# Mutating a helical minibinder against a UPF0033 domain

Target, a UPF0033 domain-containing protein from Emcibacteraceae: MKVNNPADVAGGKSAPLDLDVRGHKCPIPILRLRRCLEGQAAGTYIRITATDPMTQIDIPHFCQQAGHMLIEQTEIGENLYFLIKKTGD

Starting design, a minibinder of 67 residues: MDYVEKYYRYVEETLENDLPDFLPEETDEKDKKEKREKILREIIEFYKDIIEERPELYPEIIKKILN

Here is the predicted structure of the unmutated complex.
Amino acid sequence: MKVNNPADVAGGKSAPLDLDVRGHKCPIPILRLRRCLEGQAAGTYIRITATDPMTQIDIPHFCQQAGHMLIEQTEIGENLYFLIKKTGD
Amino acid sequence: MDYVEKYYRYVEETLENDLPDFLPEETDEKDKKEKREKILREIIEFYKDIIEERPELYPEIIKKILN
């Protein structure tokens, strides 16, 4: 995946974070994601691993409401993987 | 039982397992109750927004929440 804005890669905190919410069911994955993001600067990438099918609805909706970028969404077996980028503040 | 009441119970029970992650460590008992109610309201509104925007997801959401 290409980054849409090269300046975002170079200028901010860009270390990827892993958030493992496997085994948690709604609403816990979304609550943990919201808590995780409160501590991060704009431009931070979060990789989320989940097992609750509800996250396929929760996480995209949250990103749309909060203005964050949902970069990837993949399902492999029982695991669901999301890559998001915190945008704005 | 009312579906709304079942949803509140489910969220409440789930939050009990993770409550320390969502509250400051030194929050007293009255503040904990107030913050917990705020979190409950915020989460309920979040899912109400999903159901209103995507009504075709209503059966899947309800099945998952009330199961």

The site was largely helical. One part ran from the target's loop residues Lys25, Cys26 and Pro27 into a helix bearing Ile28, Leu31, Arg32, Arg34 and Arg35. The other included Met54, Asp58, His61 and Gln65. The binder faced this mix of hydrophobic and polar side chains with three helices.

All structures and binding effects described here were computed, and none was measured. Each mutant was built on the running best, at first the starting design, and compared with it. Mutations always refer to the binder.

## 1. Y10R + I43V + K64L

This mutant ranked higher and became the running best. In the binder's third helix, Lys64 had only grazed target Pro53, whereas leucine packed against both Pro53 and Met54, a hydrophobic patch suited to an uncharged side chain. In the second helix, Val43 kept isoleucine's contacts with target Pro27 and Leu31. In the first, Arg10 gave up tyrosine's packing and hydrogen bond at target Cys26. Binder Glu53 also gained contact with target His61. Leu64 was a plausible source of the gain, but the three mutations were not separated.

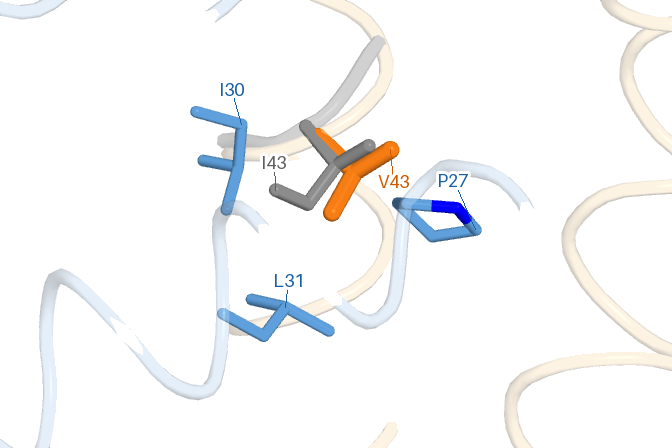
I43V beside target Pro27, Ile30 and Leu31, with the old side chain in gray, the new one in orange and target residues in blue. Throughout, dashed lines are the polar contacts of just the one model drawn; the text goes by what most predictions agree on, which may be fewer bonds.

## 2. F22L + D49A + L64I

The ranking was essentially unchanged, and the running best stayed. Leu22, in the first helix, retained phenylalanine's packing against target Leu31 and Arg32 but lost Ile28 and a backbone hydrogen bond to Arg35. Ala49, in the second helix, could not make aspartate's hydrogen bond to target Gln65. Ile64 still covered target Pro53 and Met54. Either the losses mattered little or the mutations offset one another.

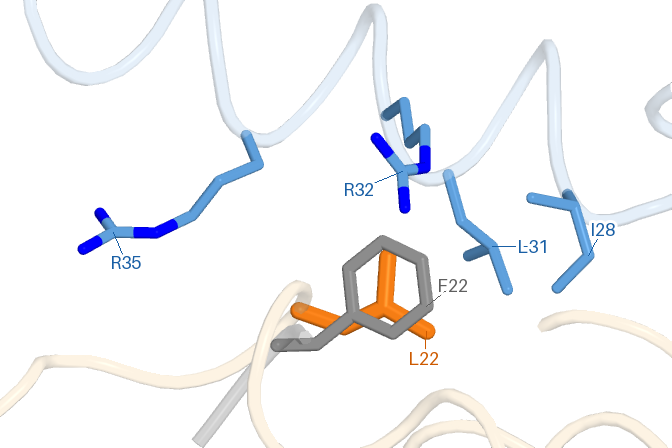
F22L with target Ile28, Leu31, Arg32 and Arg35.

## 3. F22E + E53T

This pair left predicted binding about level and was not adopted. Glu22 traded the ring's contact with target Leu31 for salt bridges to Arg32 and Arg35. Thr53, in the second helix, lay against target His61 as glutamate had. An arginine's chain can support a ring while its tip can pair with an acid, which may explain why such different residues were accommodated at position 22.

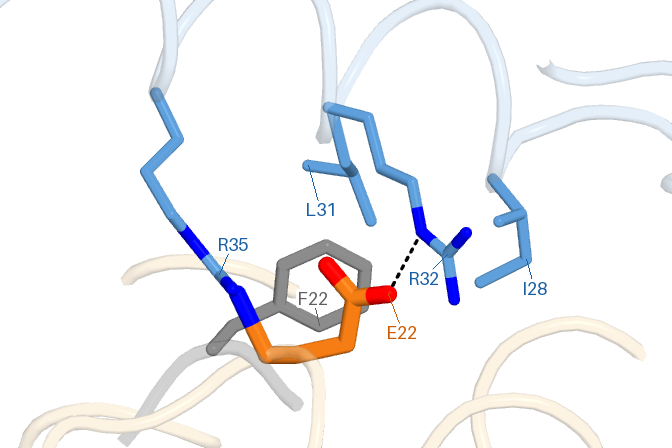
F22E among target Ile28, Leu31, Arg32 and Arg35.

## 4. L64V

The modelled interface deteriorated with this single mutation, so leucine stayed. Valine still touched target Met54 but no longer reached Pro53, and binder Ile50 and Glu53 lost contacts with target Asp58 and His61, respectively. Hydrophobicity alone was apparently insufficient: leucine and isoleucine, each a carbon larger than valine, had both spanned the patch.

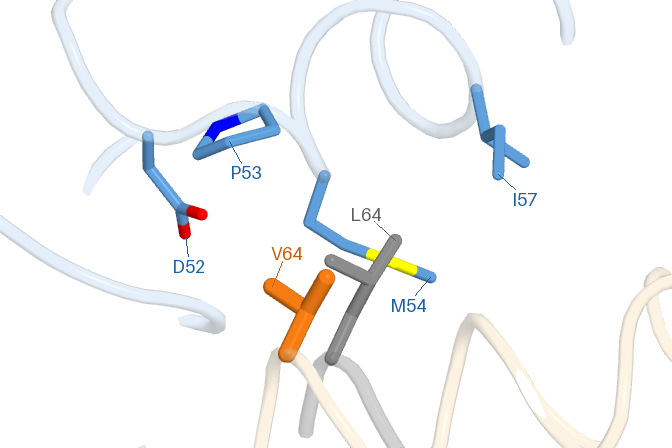
L64V near target Asp52, Pro53, Met54 and Ile57.

## 5. D49S

D49S gave a better predicted binder and was carried forward. Aspartate had hydrogen-bonded to target Gln65, and serine kept that bond while adding another to His61. A hydroxyl can both donate and accept, and it costs less to strip of water than a carboxylate. Either property could have suited this polar edge of the site.

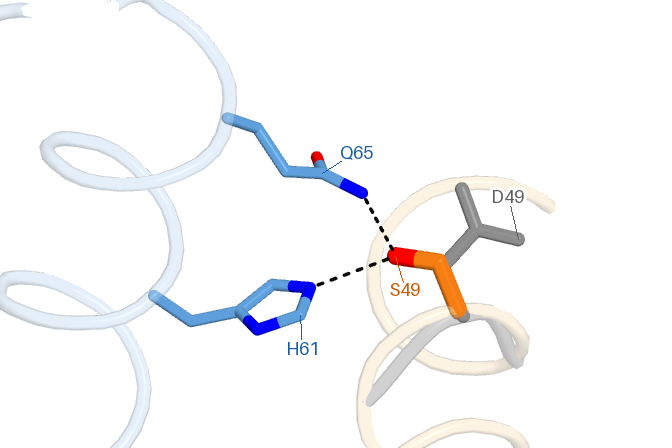
D49S facing target His61 and Gln65.

## 6. E42D + E53I

The mutant ranked far lower and was discarded. Glu42, in the second helix, had formed a salt bridge with target Arg34, but aspartate, one methylene shorter, scarcely reached it. Glu53 had rested against target His61 and, in this running best, hydrogen-bonded to target Gln64. Isoleucine offered no polar group and only brushed His61. Both ends of the helix's binding face thus lost a polar link, and either loss could have contributed.

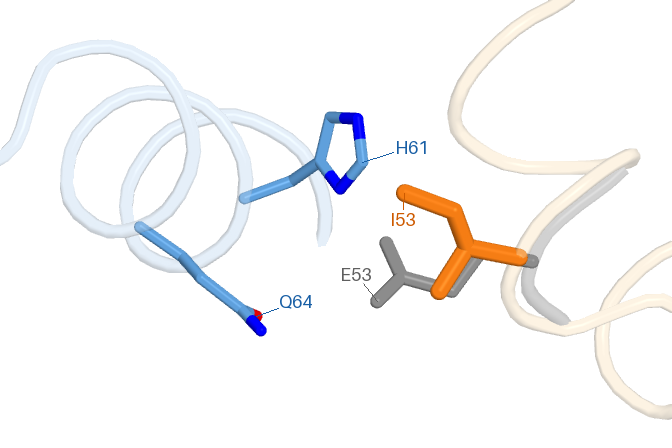
E53I beside target His61 and Gln64.

## 7. I39V + F46I

Here the modelled interface deteriorated sharply, and neither mutation was kept. Phe46, in the middle of the second helix, had nestled among target Ile30, Asp58, His61 and Phe62. Isoleucine made only glancing contacts there, and binder Ser49 lost its bond to target Gln65. Val39, earlier in the helix, drew back from target Leu31. Losing a broad ring from so enclosed a position was the likelier cause, though F46I was not tested alone.

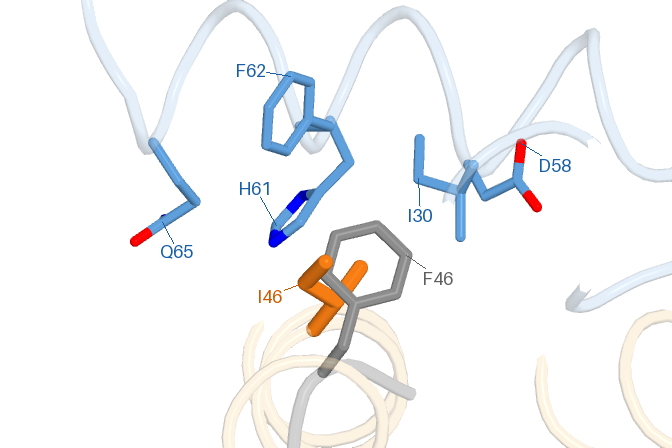
F46I among target Ile30, Asp58, His61, Phe62 and Gln65.

## 8. T14N + I39F + I50T

The result was a poorer predicted binder, which was set aside. Asn14, in the first helix, exchanged threonine's packing against target Ile28 for a hydrogen bond to the Cys26 backbone. Thr50, in the second, hydrogen-bonded to target His61 but gave up isoleucine's contacts with Ile57 and Asp58. Phe39 kept the contact with target Leu31. Binder Arg10 also came close to the like-charged target Lys25. The new hydrogen bonds seemingly did not repay the lost packing and possible repulsion.

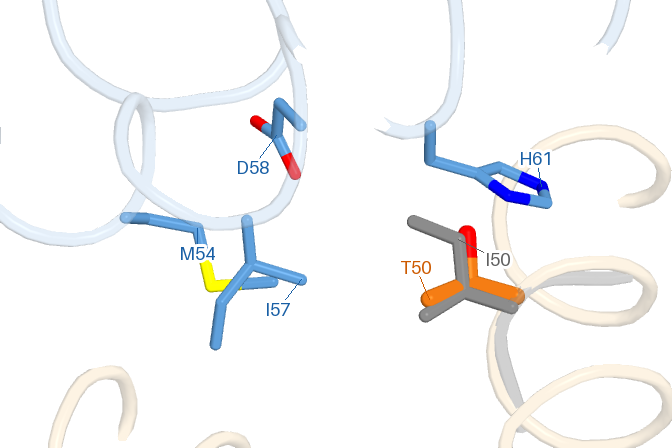
I50T with target Met54, Ile57, Asp58 and His61.

## 9. E26R

This charge reversal made no appreciable difference to the ranking, and glutamate was retained. Binder position 26 lay in the loop after the first helix, where neither side chain made lasting contact with the target. Its charge probably had little to act on.

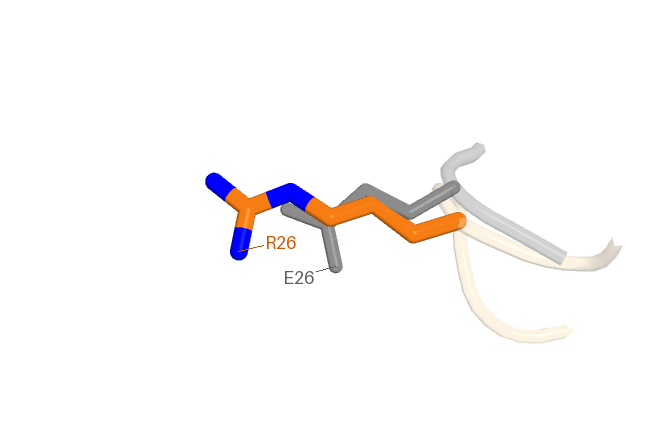
E26R, with no target residue close enough to be drawn.

## 10. Y47H

The mutant ranked about the same and did not replace the running best. Tyr47, in the second helix, had packed against target Pro27, Met54 and Asp58 and hydrogen-bonded to Asp58. Histidine only skimmed Cys26 and Met54. In the binder's first helix, Thr14 gained target Pro27 while Tyr7 lost its packing against Cys26. The contacts did not explain why giving up so much cost so little.

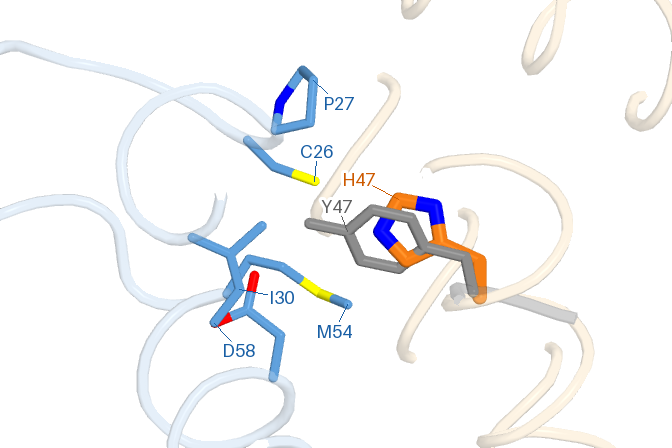
Y47H near target Cys26, Pro27, Ile30, Met54 and Asp58.

## 11. S49D + L64K

Restoring these two starting residues lowered the ranking, so Ser49 and Leu64 stayed. Asp49 bonded to target Gln65 but not His61, and Lys64 made no steady contact where leucine had covered target Pro53 and Met54. Mutant 5 had already shown serine's advantage, so the drop could not be assigned to lysine alone.

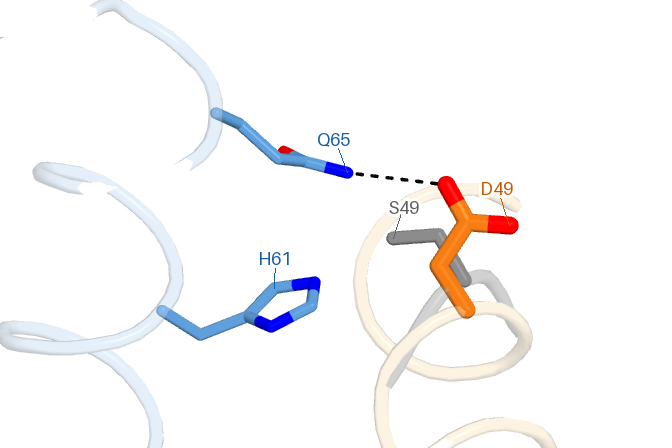
S49D opposite target His61 and Gln65.

## 12. F22E + E53I

Predicted binding was poorer, and the pair was dropped. Glu22 again formed salt bridges with target Arg32 and Arg35, although binder Asp21 lost its own bridge to Arg32. Ile53 again lost the hydrogen bond to target Gln64 and most contact with His61. Because F22E had been tolerated alongside the polar Thr53, isoleucine was the stronger suspect, though that comparison involved an earlier running best.

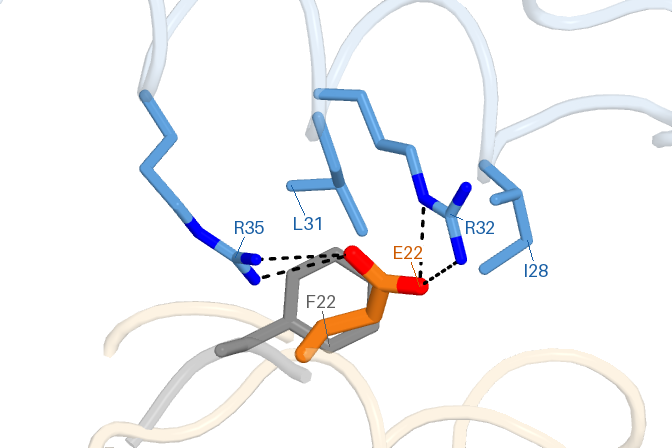
F22E alongside target Ile28, Leu31, Arg32 and Arg35.

## 13. Y7F + T14I

The modelled interface improved, and this mutant became the running best. Both positions lay in the first helix. Phe7 lacked tyrosine's hydrogen bond to the target Cys26 backbone but packed against both Cys26 and Pro27. Ile14 met target Ile28, as threonine had, now with a wholly nonpolar side chain. Binder Leu23 also gained a backbone hydrogen bond to target Arg35. Each mutation removed a hydroxyl, suggesting that this stretch of the target preferred hydrocarbon, although their shares were unknown.

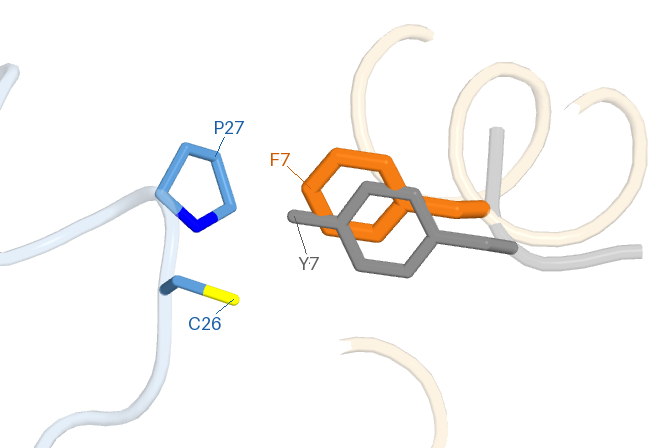
Y7F against target Cys26 and Pro27.

## 14. F22D + N67W

This mutant ranked lower and was not kept. Asp22 made a salt bridge with target Arg35 but abandoned phenylalanine's packing against Ile28, Leu31 and Arg32. The links from binder Asp21 to target Arg32 and from binder Leu23 to target Arg35 also disappeared. At the binder's C-terminus, Trp67 grazed target Lys25 just as asparagine had. Aspartate may have been too short to replace the ring as glutamate could.

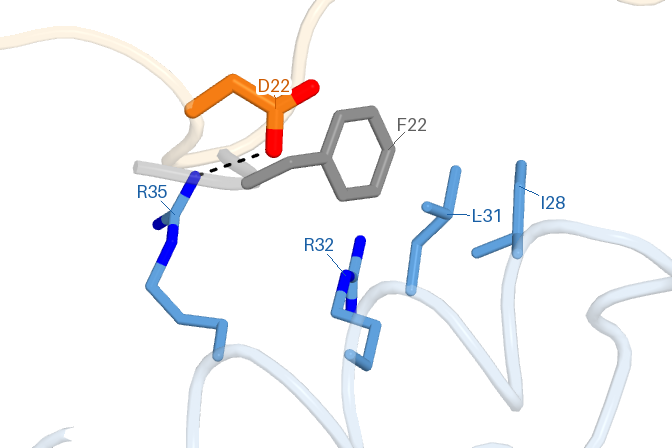
F22D with target Ile28, Leu31, Arg32 and Arg35.

## 15. Y47N

Asparagine made a poorer predicted binder, so Tyr47 remained. The mutation removed the packing against target Pro27, Met54 and Asp58, along with the hydrogen bond to Asp58, leaving faint contact with Cys26 and Met54. Histidine had lost the same contacts without penalty in an earlier running best. An aromatic ring may therefore have mattered more than the hydrogen bond, but the contacts could not establish this.

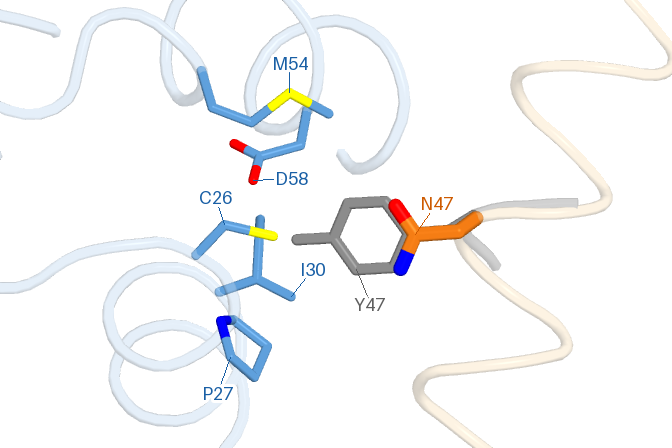
Y47N near target Cys26, Pro27, Ile30, Met54 and Asp58.

## 16. L15A + D28P

The ranking fell steeply, and the running best was unchanged. Leu15, in the first helix, had touched target Leu31 lightly, and alanine lost that contact. Loop position 28 made no steady contact as either aspartate or proline. The larger changes were indirect: binder Phe7 and Val11 lost their packing against target Cys26 and Pro27, respectively. Leu15 may have helped seat the first helix, although an effect of proline on the loop could not be excluded.

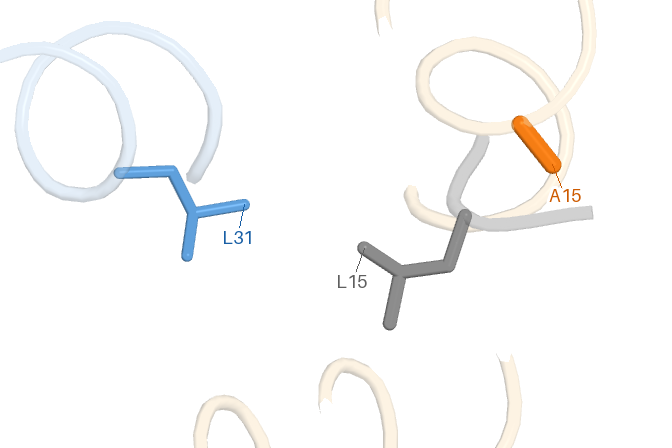
L15A beside target Leu31.

## 17. L15W + N67Y

These two aromatic substitutions ranked lower and were discarded. Despite its size, Trp15 failed to keep leucine's light contact with target Leu31, and Tyr67 only skimmed target Lys25, as asparagine had. The contacts explained little, but both mutants that replaced Leu15 had now fared worse, consistent with a need for a medium-sized side chain there.

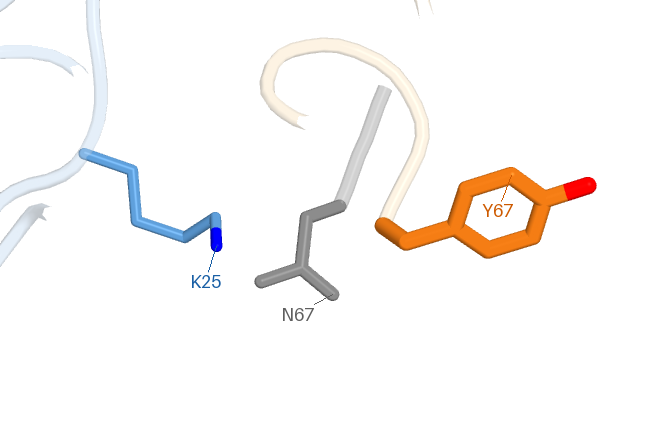
N67Y near target Lys25.

## 18. I39Q + Y47F + I50Q

This was a far poorer predicted binder and was not adopted. No reliable binding arrangement emerged, so new contacts could not be read. In the running best, Ile39 had lain near target Leu31 and Arg34, Tyr47 had hydrogen-bonded to target Asp58, and Ile50 had packed against target Ile57, Asp58 and His61. Since histidine had been tolerated at position 47, the missing hydroxyl seemed a weaker explanation than placing two polar glutamines on the second helix's hydrophobic face.

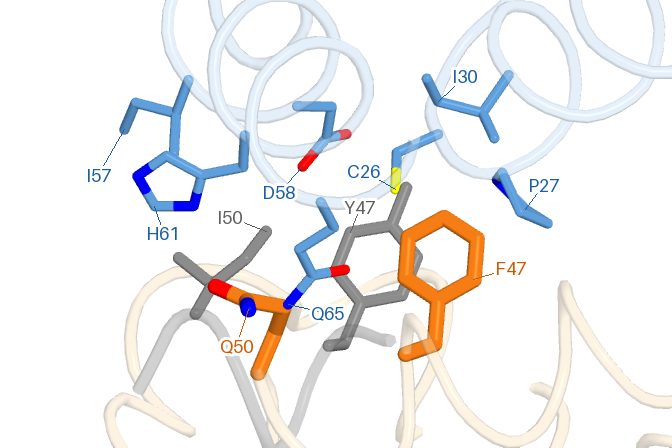
Y47F and I50Q with target Cys26, Pro27, Ile30, Ile57, Asp58, His61 and Gln65.

## 19. D28P + R54Y

The modelled interface improved, and both loop mutations were kept. Pro28 again made no steady contact. Tyr54, just after the second helix, lightly touched target His61, whereas arginine had held no target contact. Binder Tyr47 gained target Cys26, and binder Ile50 shifted from target Ile57 to Met54, while the Asp21 salt bridge to target Arg32 was lost. These mixed changes did not clearly explain the gain. Proline's presence here did, however, point toward L15A as the problem in mutant 16.

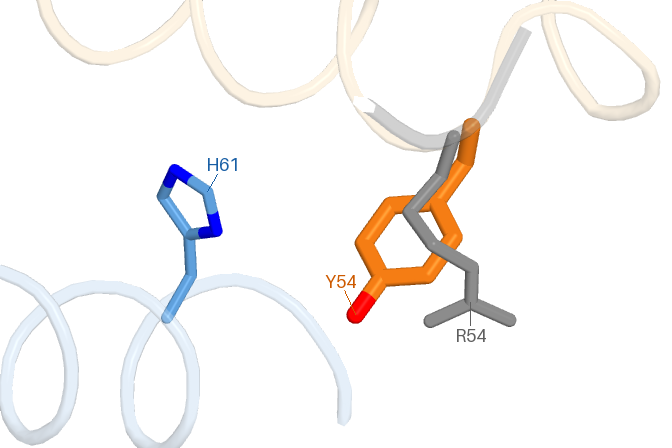
R54Y beside target His61.

## The final design and what the target favors

Mutant 19 was the overall best, carrying Y7F + Y10R + T14I + D28P + I43V + D49S + R54Y + K64L. It ranked far above the starting design, and its interface was predicted with confidence.

Final sequence: MDYVEKFYRRVEEILENDLPDFLPEETPEKDKKEKREKILREVIEFYKSIIEEYPELYPEIIKLILN

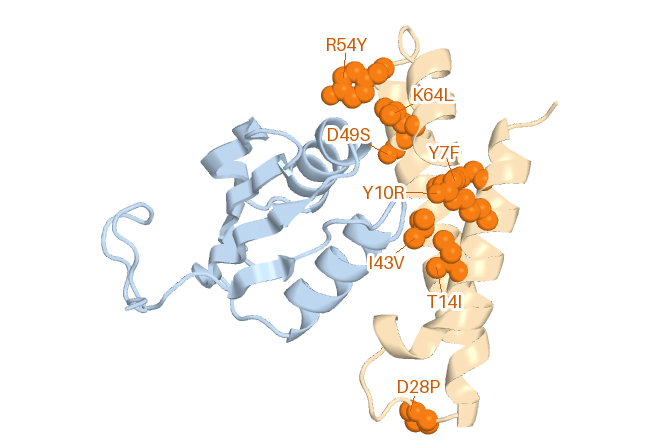
The whole final complex, with the target in pale blue, the binder in pale orange and side chains that differ from the start as orange spheres.

The predictions favored a hydrophobic center. Binder Phe7, Val11, Ile14, Leu15 and Val43 covered the target surface formed by Cys26, Pro27, Ile28 and Leu31. Binder Phe46 supplied a broad ring between target Ile30, His61 and Phe62, supported by an aromatic residue at position 47 and isoleucine at 50. Position 64 did best with a nonpolar side chain large enough to span target Pro53 and Met54.

At the edges, they favored polar groups of suitable reach: binder Glu42 for target Arg34, binder Ser49 for target His61 and Gln65, and a polar residue at position 53. Position 22 tolerated phenylalanine, leucine or glutamate.

The predictions argued against shortening binder residues 47 and 64 to asparagine and valine, respectively. Less directly, because the mutations came in combinations, they disfavored replacing Leu15, shrinking residues 42 or 46, making position 50 polar, and placing aspartate at 22 or isoleucine at 53.